# Mutating a helical minibinder against AlgA

A site built mostly from loops, with acidic and basic side chains scattered among hydrophobic ones, poses an awkward problem: a binder has to cover the nonpolar patches without leaving buried charges unpaired. Here the site belonged to the bacterial alginate biosynthesis protein AlgA, and the design was a 93-residue minibinder. All structures and mutational effects came from computation, and none was measured experimentally.

Target sequence: MDQNIEHKIYTRPWGTYQTLKISKTCQVKWIEVNPQSKLSLQKHKKRSEHWVIVKGHPLIIVDKMKKKFSENEHVFIPKEGVHRIENDTDQKVIIVEVQIGSYLGEDDIIRLEDVYGRS

Starting binder sequence: GAEEELQEELSRQLKMLQEKLFDEAQEVAEAPGATLKSLEKQKKKSFRRLNKFRKKLKKQGYLSKKLDRQFKYVEGELEAVFKILAKMVRAKQ

In silico complex, binder last:
């Protein structure tokens, strides 16, 4: 709960995120991904995620699926699902992420390409 | 094994430090009266903290190749965040 402060905007190399609502079993985030940016390939054990594409055309990986998405589409990421969002366009990408699970701590994130994919 | 668990814990500590350094940099950039000089001072402080941790692990024999690559990754990410924040500070003028 006190890891992310509701409504505070957190700046990261790839963009920003903001927690809009958090409870024991659900967290809602507004996530902005800068042009020509991508997040790390990752998975998590104790939560699933639902992404709705608010703006832009991200390239999304979920396990073996890899494709471009358009505004108003959605993506489900199961527990243990290997996933990444990438913005290879010149416009900002915005998603709303709904996390659902028994544990929503940031230490449940396992980054698979932090060491390889960006260095 | 015990060595693998230690490396995983050290990796987690580095991730926690990375996030803290991002947030501290943002606080400086958002502070009333923030300047490019005050942000540069914070950047130097942030890299000194990162390097101190790296040197400590190297001296103790705990700086694996994988963990060292993570340090290099964190350095690049921190540089990128400070560039973004510098643009924000300039835009306030």
């Amino acid at each position: 709960m006190d890891q992310n402060i509701e409504h505070k905007i957190y700046t990261r190399p790839w963009g920003t995120y903001q927690t809009l609502k958090i409870s024991k079993t659900c967290q809602v985030k507004w996530i902005e991904v800068n042009p020509q940016s991508k997040l790390s390939l990752q998975k998590h054990k104790k939560r699933s995620e639902h992404w709705v594409i608010v703006k832009g055309h991200p390239l999304i990986i979920v396990d073996k699926m890899k494709k471009k998405f358009s505004e108003n589409e959605h993506v489900f990421i199961p527990k243990e699902g290997v996933h990444r969002i990438e913005n290879d366009t010149d416009q900002k990408v915005i998603i709303v992420e709904v996390q659902i699970g028994s544990y929503l701590g940031e230490d449940d994130i396992i980054r698979l390409e932090d060491v390889y994919g960006r260095s | 094994g015990a060595e693998e668990e230690l490396q995983e814990e050290l990796s987690r500590q580095l991730k926690m430090l990375q996030e803290k350094l991002f947030d501290e940099a943002q606080e400086v950039a958002e502070a009333p009266g923030a300047t490019l000089k005050s942000l540069e001072k914070q950047k130097k402080k942030s890299f000194r903290r990162l390097n101190k941790f790296r040197k400590k692990l190297k001296k103790q024999g705990y700086l694996s190749k994988k963990l060292d690559r993570q340090f290099k990754y964190v350095e690049g990410e921190l540089e990128a965040v400070f560039k973004i924040l510098a643009k924000m500070v300039r835009a306030k003028q």

Each variant was made from, and compared with, the template, meaning the best design up to that point. Mutations always refer to the binder.

## 1. Arg69Val and Tyr73Lys

With Arg69Val and Tyr73Lys in helix 3, the design was predicted to bind more weakly. The pair removed an aromatic ring and moved a positive charge one turn along the helix. Neither this variant nor the starting design could be placed reliably on AlgA, so no contact could be blamed.

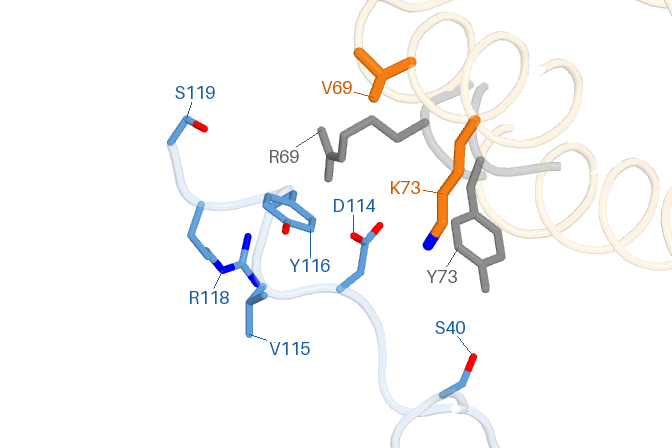
Arg69Val and Tyr73Lys, with old side chains in gray, new ones in orange and target residues, including Ser40, Asp114 and Tyr116, in blue. These views use one predicted model apiece and draw its polar contacts as dashes; a bond that most other predictions lack is treated as absent in the text.

## 2. Leu85Ile

Leu85Ile, late in helix 3, also weakened predicted binding. Isoleucine branches next to the backbone and suits helices less well than leucine, a possible cause that the uncertain binding geometry could not confirm.

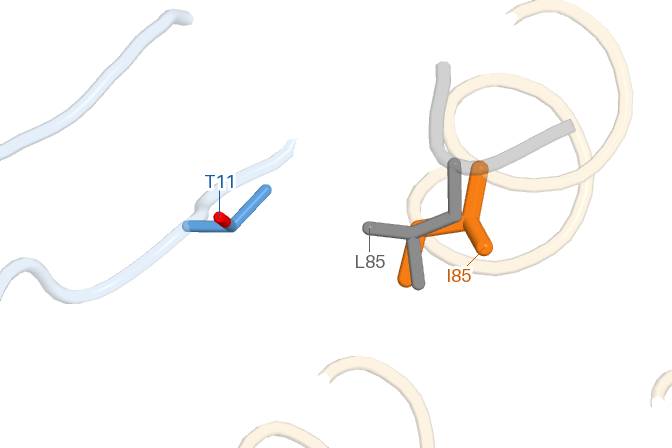
Leu85Ile beside target Thr11.

## 3. Gln26Leu and Ile84Lys

The variant combining Gln26Leu and Ile84Lys was predicted to bind more weakly. Helix 1 lost a polar amide, and helix 3 exchanged a hydrocarbon side chain for a charged one. Without a dependable model of the complex, their effects could not be separated.

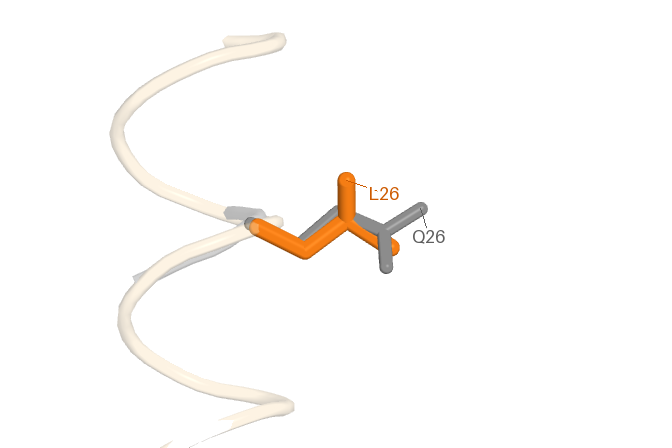
Gln26Leu, with the old binder laid onto the new pose and no target residue near enough to draw.

## 4. Val81Phe

Predicted binding fell with Val81Phe in helix 3. A bulky, rigid ring may have been hard to accommodate, although the binder's placement remained too doubtful to tell.

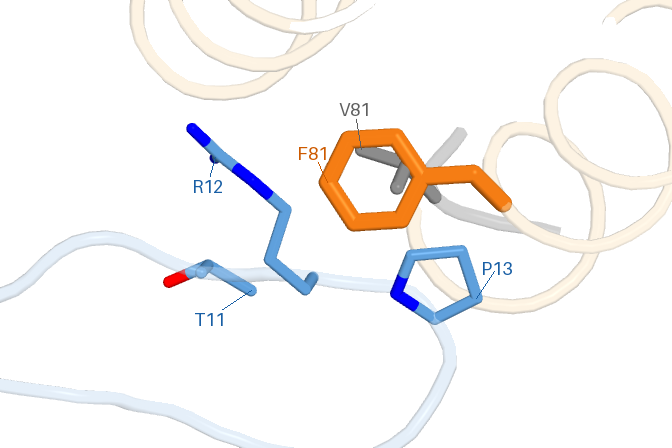
Val81Phe with target Thr11, Arg12 and Pro13.

## 5. Glu77Ala and Val81Leu

Together, Glu77Ala and Val81Leu left predicted binding about the same. Making this stretch of helix 3 more hydrophobic produced no well-defined complex, and the starting design remained the template.

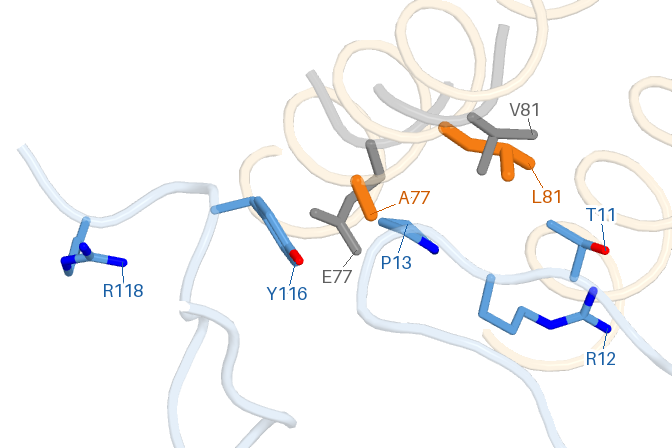
Glu77Ala and Val81Leu with target Thr11, Arg12, Pro13, Tyr116 and Arg118.

## 6. Lys66Glu and Ile84Gln

Lys66Glu with Ile84Gln gave a design expected to bind more weakly. One reversed a charge early in helix 3, and the other made a later position polar. There were no trustworthy contacts to explain the loss.

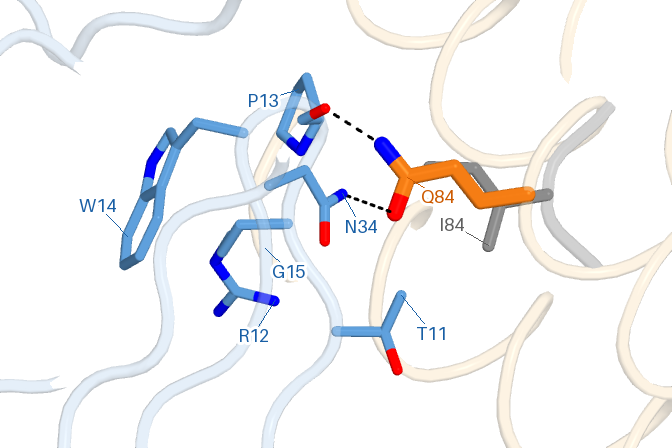
Ile84Gln near target residues including Thr11, Pro13 and Trp14.

## 7. Val74Ser

Val74Ser was predicted to bind more tightly and became the template. The binder now adopted a credible position on AlgA, yet the small hydroxyl side chain in helix 3 had no consistent target partner. Direct contacts therefore did not explain the gain.

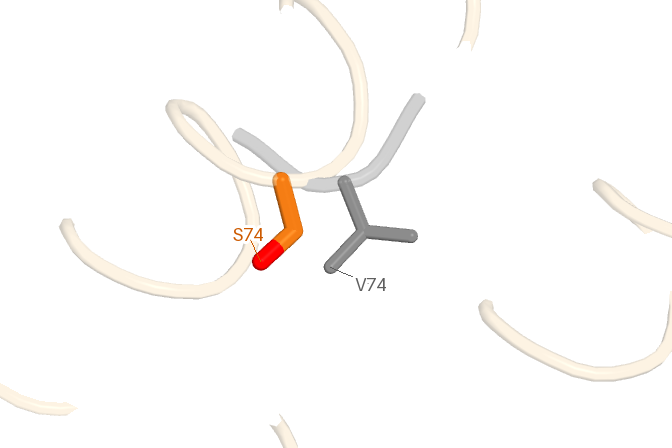
Val74Ser, with no target residue close enough to be shown.

## 8. Val81Met

Val81Met tightened predicted binding and was carried forward. Valine had rested against target Arg12 and Pro13, whereas methionine reached Thr11 as well. Its slender, flexible chain may have followed this loop better than phenylalanine or leucine, though those were tried on an earlier template, and leucine only in a pair.

Elsewhere, binder Arg12 gained a salt bridge to target Asp107 and binder Lys15 met target Ile109, while binder Glu77 lost its packing against target Pro13.

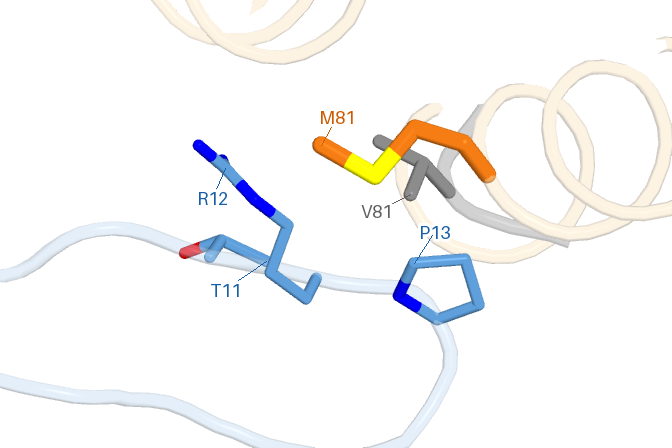
Val81Met alongside target Thr11, Arg12 and Pro13.

## 9. Phe22Asp

The Phe22Asp variant was predicted to bind far more weakly. The phenyl ring on helix 1 had lain against target Arg12 and Pro13, and with aspartate the binder could no longer be positioned with confidence. A short carboxylate probably could not replace a broad nonpolar face against proline and the arginine side chain.

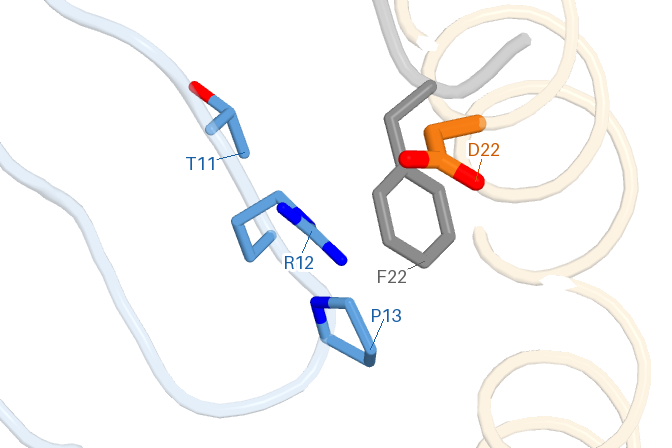
Phe22Asp with target Thr11, Arg12 and Pro13.

## 10. Lys15Tyr and Ile84Val

With Lys15Tyr and Ile84Val, the design was predicted to bind far more tightly, and both mutations entered the template. On helix 1, lysine had contacted target Ile109, while tyrosine covered Arg111 too. An aromatic ring plausibly suited that isoleucine and arginine better than another positive charge did. On helix 3, isoleucine had sat against target Pro13, and the smaller valine only grazed Thr11 and Pro13.

Binder Gln70 also gained hydrogen bonds to target Arg111, and binder Glu8 reached target Ile110, while binder Glu77 left target Tyr116. Neither mutation was tested alone, so the credit belonged to the pair.

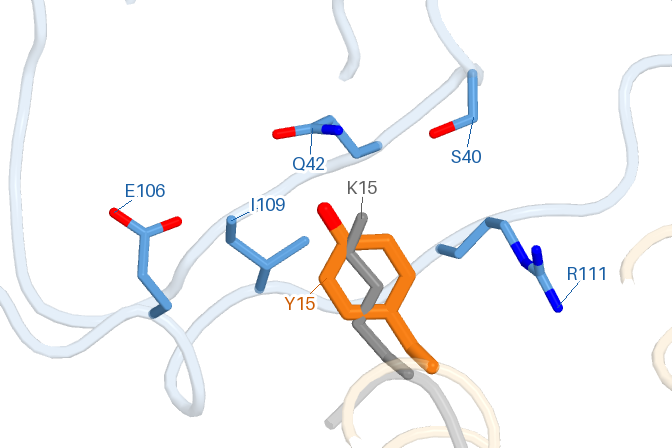
Lys15Tyr among target residues including Glu106, Ile109 and Arg111.

## 11. Lys66Gln

Lys66Gln made no appreciable difference to predicted binding and was not kept. Both side chains merely brushed target Glu113, suggesting that the positive charge at this edge of helix 3 contributed little.

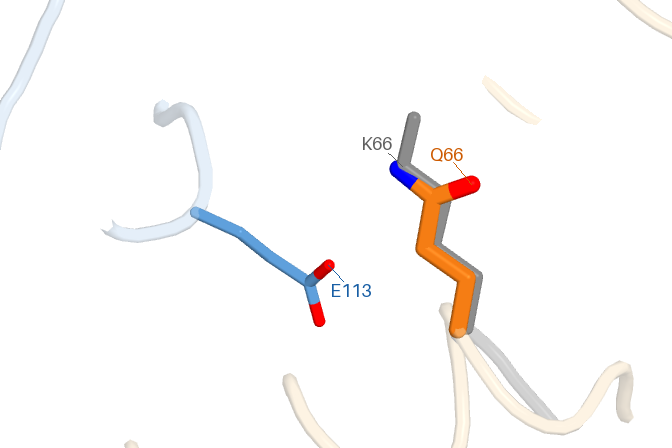
Lys66Gln near target Glu113.

## 12. Leu85Arg

Much weaker binding was predicted for Leu85Arg. Arginine pressed against target Thr11, which leucine had only skimmed, but hydrogen bonds were lost from binder Gln26 to target Thr11 and from binder Gln70 to target Arg111. The long, charged side chain may have disturbed polar contacts worth more than its added packing.

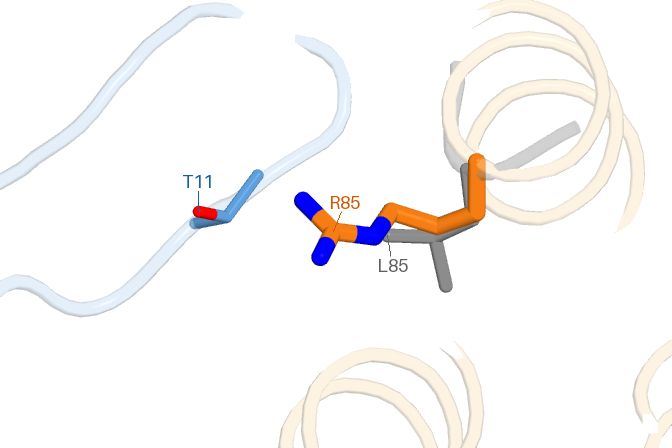
Leu85Arg next to target Thr11.

## 13. Gln26Ile

Gln26Ile was predicted to bind far more weakly. Glutamine had hydrogen-bonded to the target backbone at Ile9 and Thr11 and to the Thr11 side chain, while nestling against Tyr10 and Thr11. Isoleucine retained only nonpolar contact with Thr11.

The binder shifted, its Glu8 left target Ile110, and its Gln70 changed how it bonded to target Arg111. The amide at position 26 therefore seemed to hold helix 1 in register with the loop.

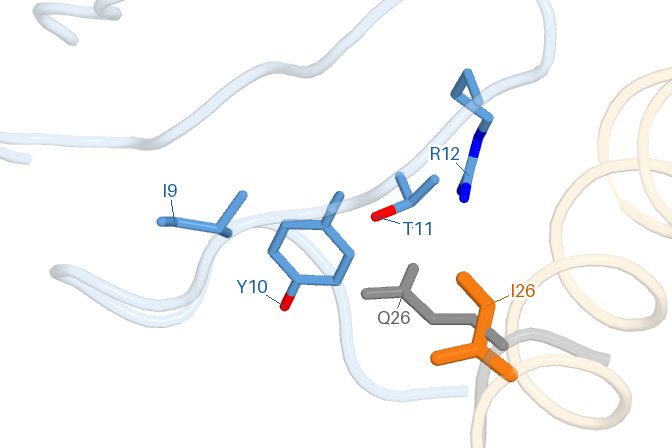
Gln26Ile with target Ile9, Tyr10, Thr11 and Arg12.

## 14. Tyr15Phe

Predicted affinity was essentially unchanged by Tyr15Phe, and the template kept tyrosine. Either ring lay against target Ile109 and Arg111, so the hydroxyl appeared dispensable.

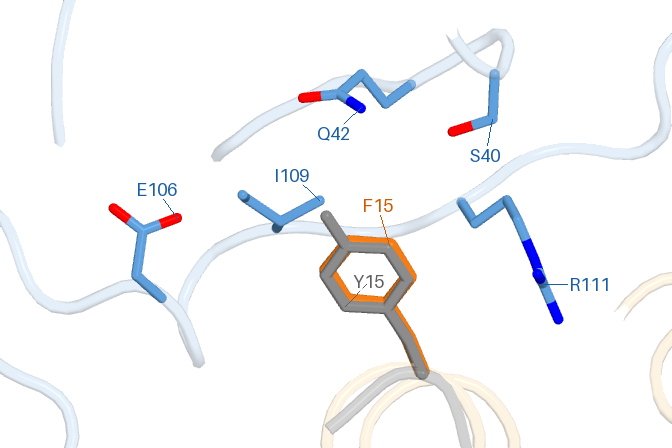
Tyr15Phe with target Ser40, Gln42, Glu106, Ile109 and Arg111.

## 15. Leu14Thr

Leu14Thr, in helix 1, weakened computed binding. Leucine had made only glancing contact with target Arg111, and threonine made no lasting contact. The binder nevertheless moved, separating its Glu8 from target Lys45 and Ile110, and its Met16 from target Glu106. Leucine may have mattered indirectly, by supporting the helix or its placement.

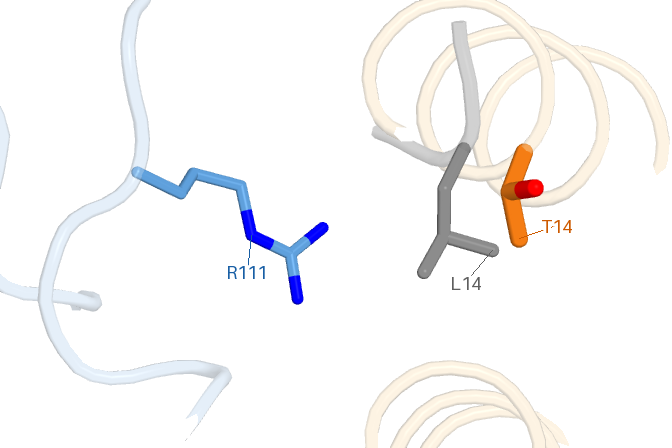
Leu14Thr near target Arg111.

## 16. Glu8Tyr and Glu77Leu

The combination of Glu8Tyr and Glu77Leu was predicted to bind more weakly. On helix 1, tyrosine stayed against target Ile110 but gave up glutamate's salt bridge to target Lys45. On helix 3, leucine lightly touched target Pro13, as glutamate had, and also Arg111.

Binder Arg69 lost its salt bridge to target Glu113, binder Gln70 a hydrogen bond to target Arg111, and binder Tyr73 its contact with target Ser40. The missing polar pairings were a likely cause, but neither mutation could be singled out.

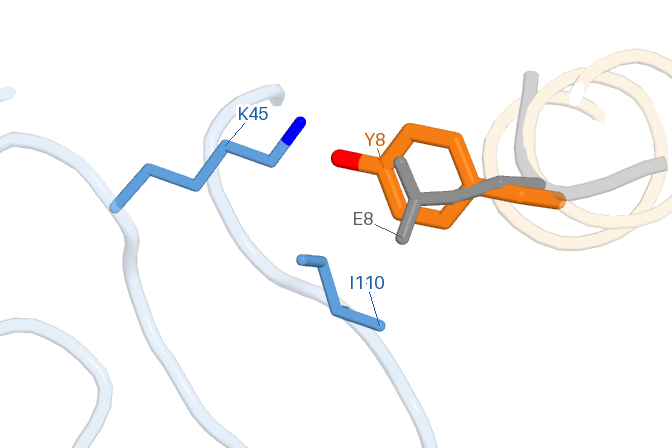
Glu8Tyr with target Lys45 and Ile110.

## 17. Tyr15Met and Asp23Glu

Weaker binding was predicted when Tyr15Met accompanied Asp23Glu in helix 1. Methionine still reached target Ile109 and Arg111. Glutamate remained against target Tyr10 but lacked aspartate's salt bridge to target Arg12, suggesting that length mattered as well as charge.

Binder Val84 settled onto target Pro13, but binder Glu8 and Met16 lost packing contacts, and binder Gln26 lost a hydrogen bond to target Thr11. Either mutation, or both, could have been responsible.

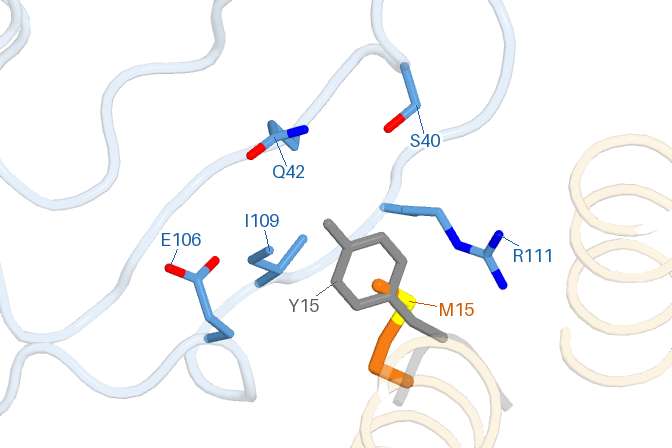
Tyr15Met among target residues including Glu106, Ile109 and Arg111.

## 18. Phe22Glu

Phe22Glu was predicted to bind more weakly. Glutamate stayed against target Arg12 and even formed a salt bridge with it, but the ring's contact with target Pro13 disappeared. As with aspartate, a complementary charge apparently did not make up for lost nonpolar surface.

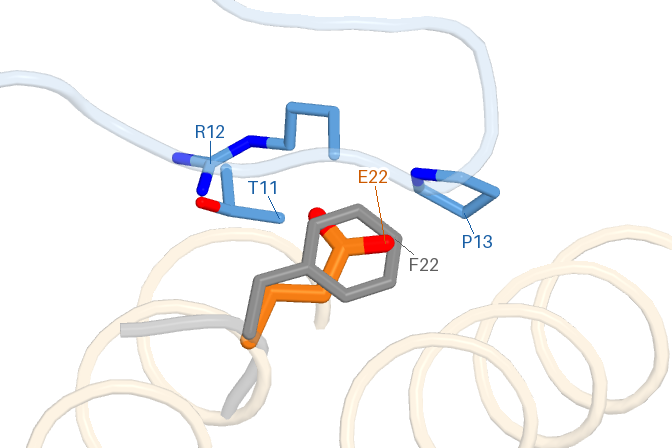
Phe22Glu beside target Thr11, Arg12 and Pro13.

## The final design

Variant 10 was the best overall. It carried Lys15Tyr, Val74Ser, Val81Met and Ile84Val, and was predicted to bind far more tightly than the starting design, through a confidently modelled interface.

Final binder sequence: GAEEELQEELSRQLYMLQEKLFDEAQEVAEAPGATLKSLEKQKKKSFRRLNKFRKKLKKQGYLSKKLDRQFKYSEGELEAMFKVLAKMVRAKQ

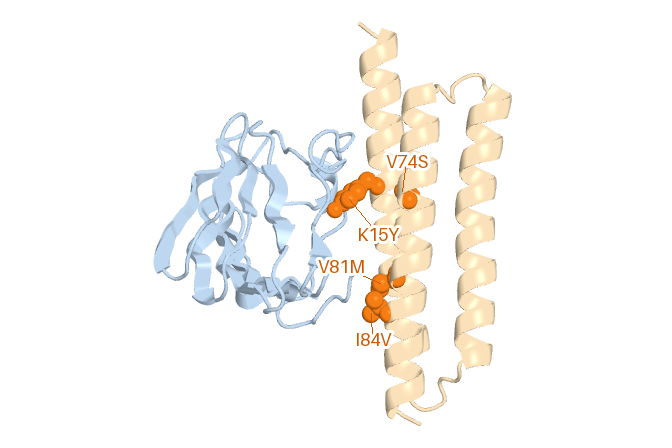
The whole final complex, with the target in pale blue, the binder in pale orange and side chains that differ from the start as orange spheres.

## What the predictions favored against AlgA

Along the target loop from Ile9 to Pro13, the predictions favored nonpolar cover beside well-placed polar groups. The binder supplied an aromatic ring at position 22, a flexible methionine at 81 and a hydrogen-bonding amide at 26. Its acidic Glu19 and Asp23 paired with target Arg12.

Over target Ile109 and Arg111, either tyrosine or phenylalanine served at binder position 15. In the final model, binder Gln18, Gln70 and Ser74 hydrogen-bonded to that arginine, although the serine had shown no such bond when introduced. Salt bridges joined binder Glu8 to target Lys45 and binder Arg69 to target Glu113.

The predictions argued against acids at binder position 22, an aliphatic replacement at 26, arginine at 85 and threonine at 14. The last two cases suggested that even positions with little direct contact needed side chains that left the surrounding hydrogen bonds and salt bridges intact.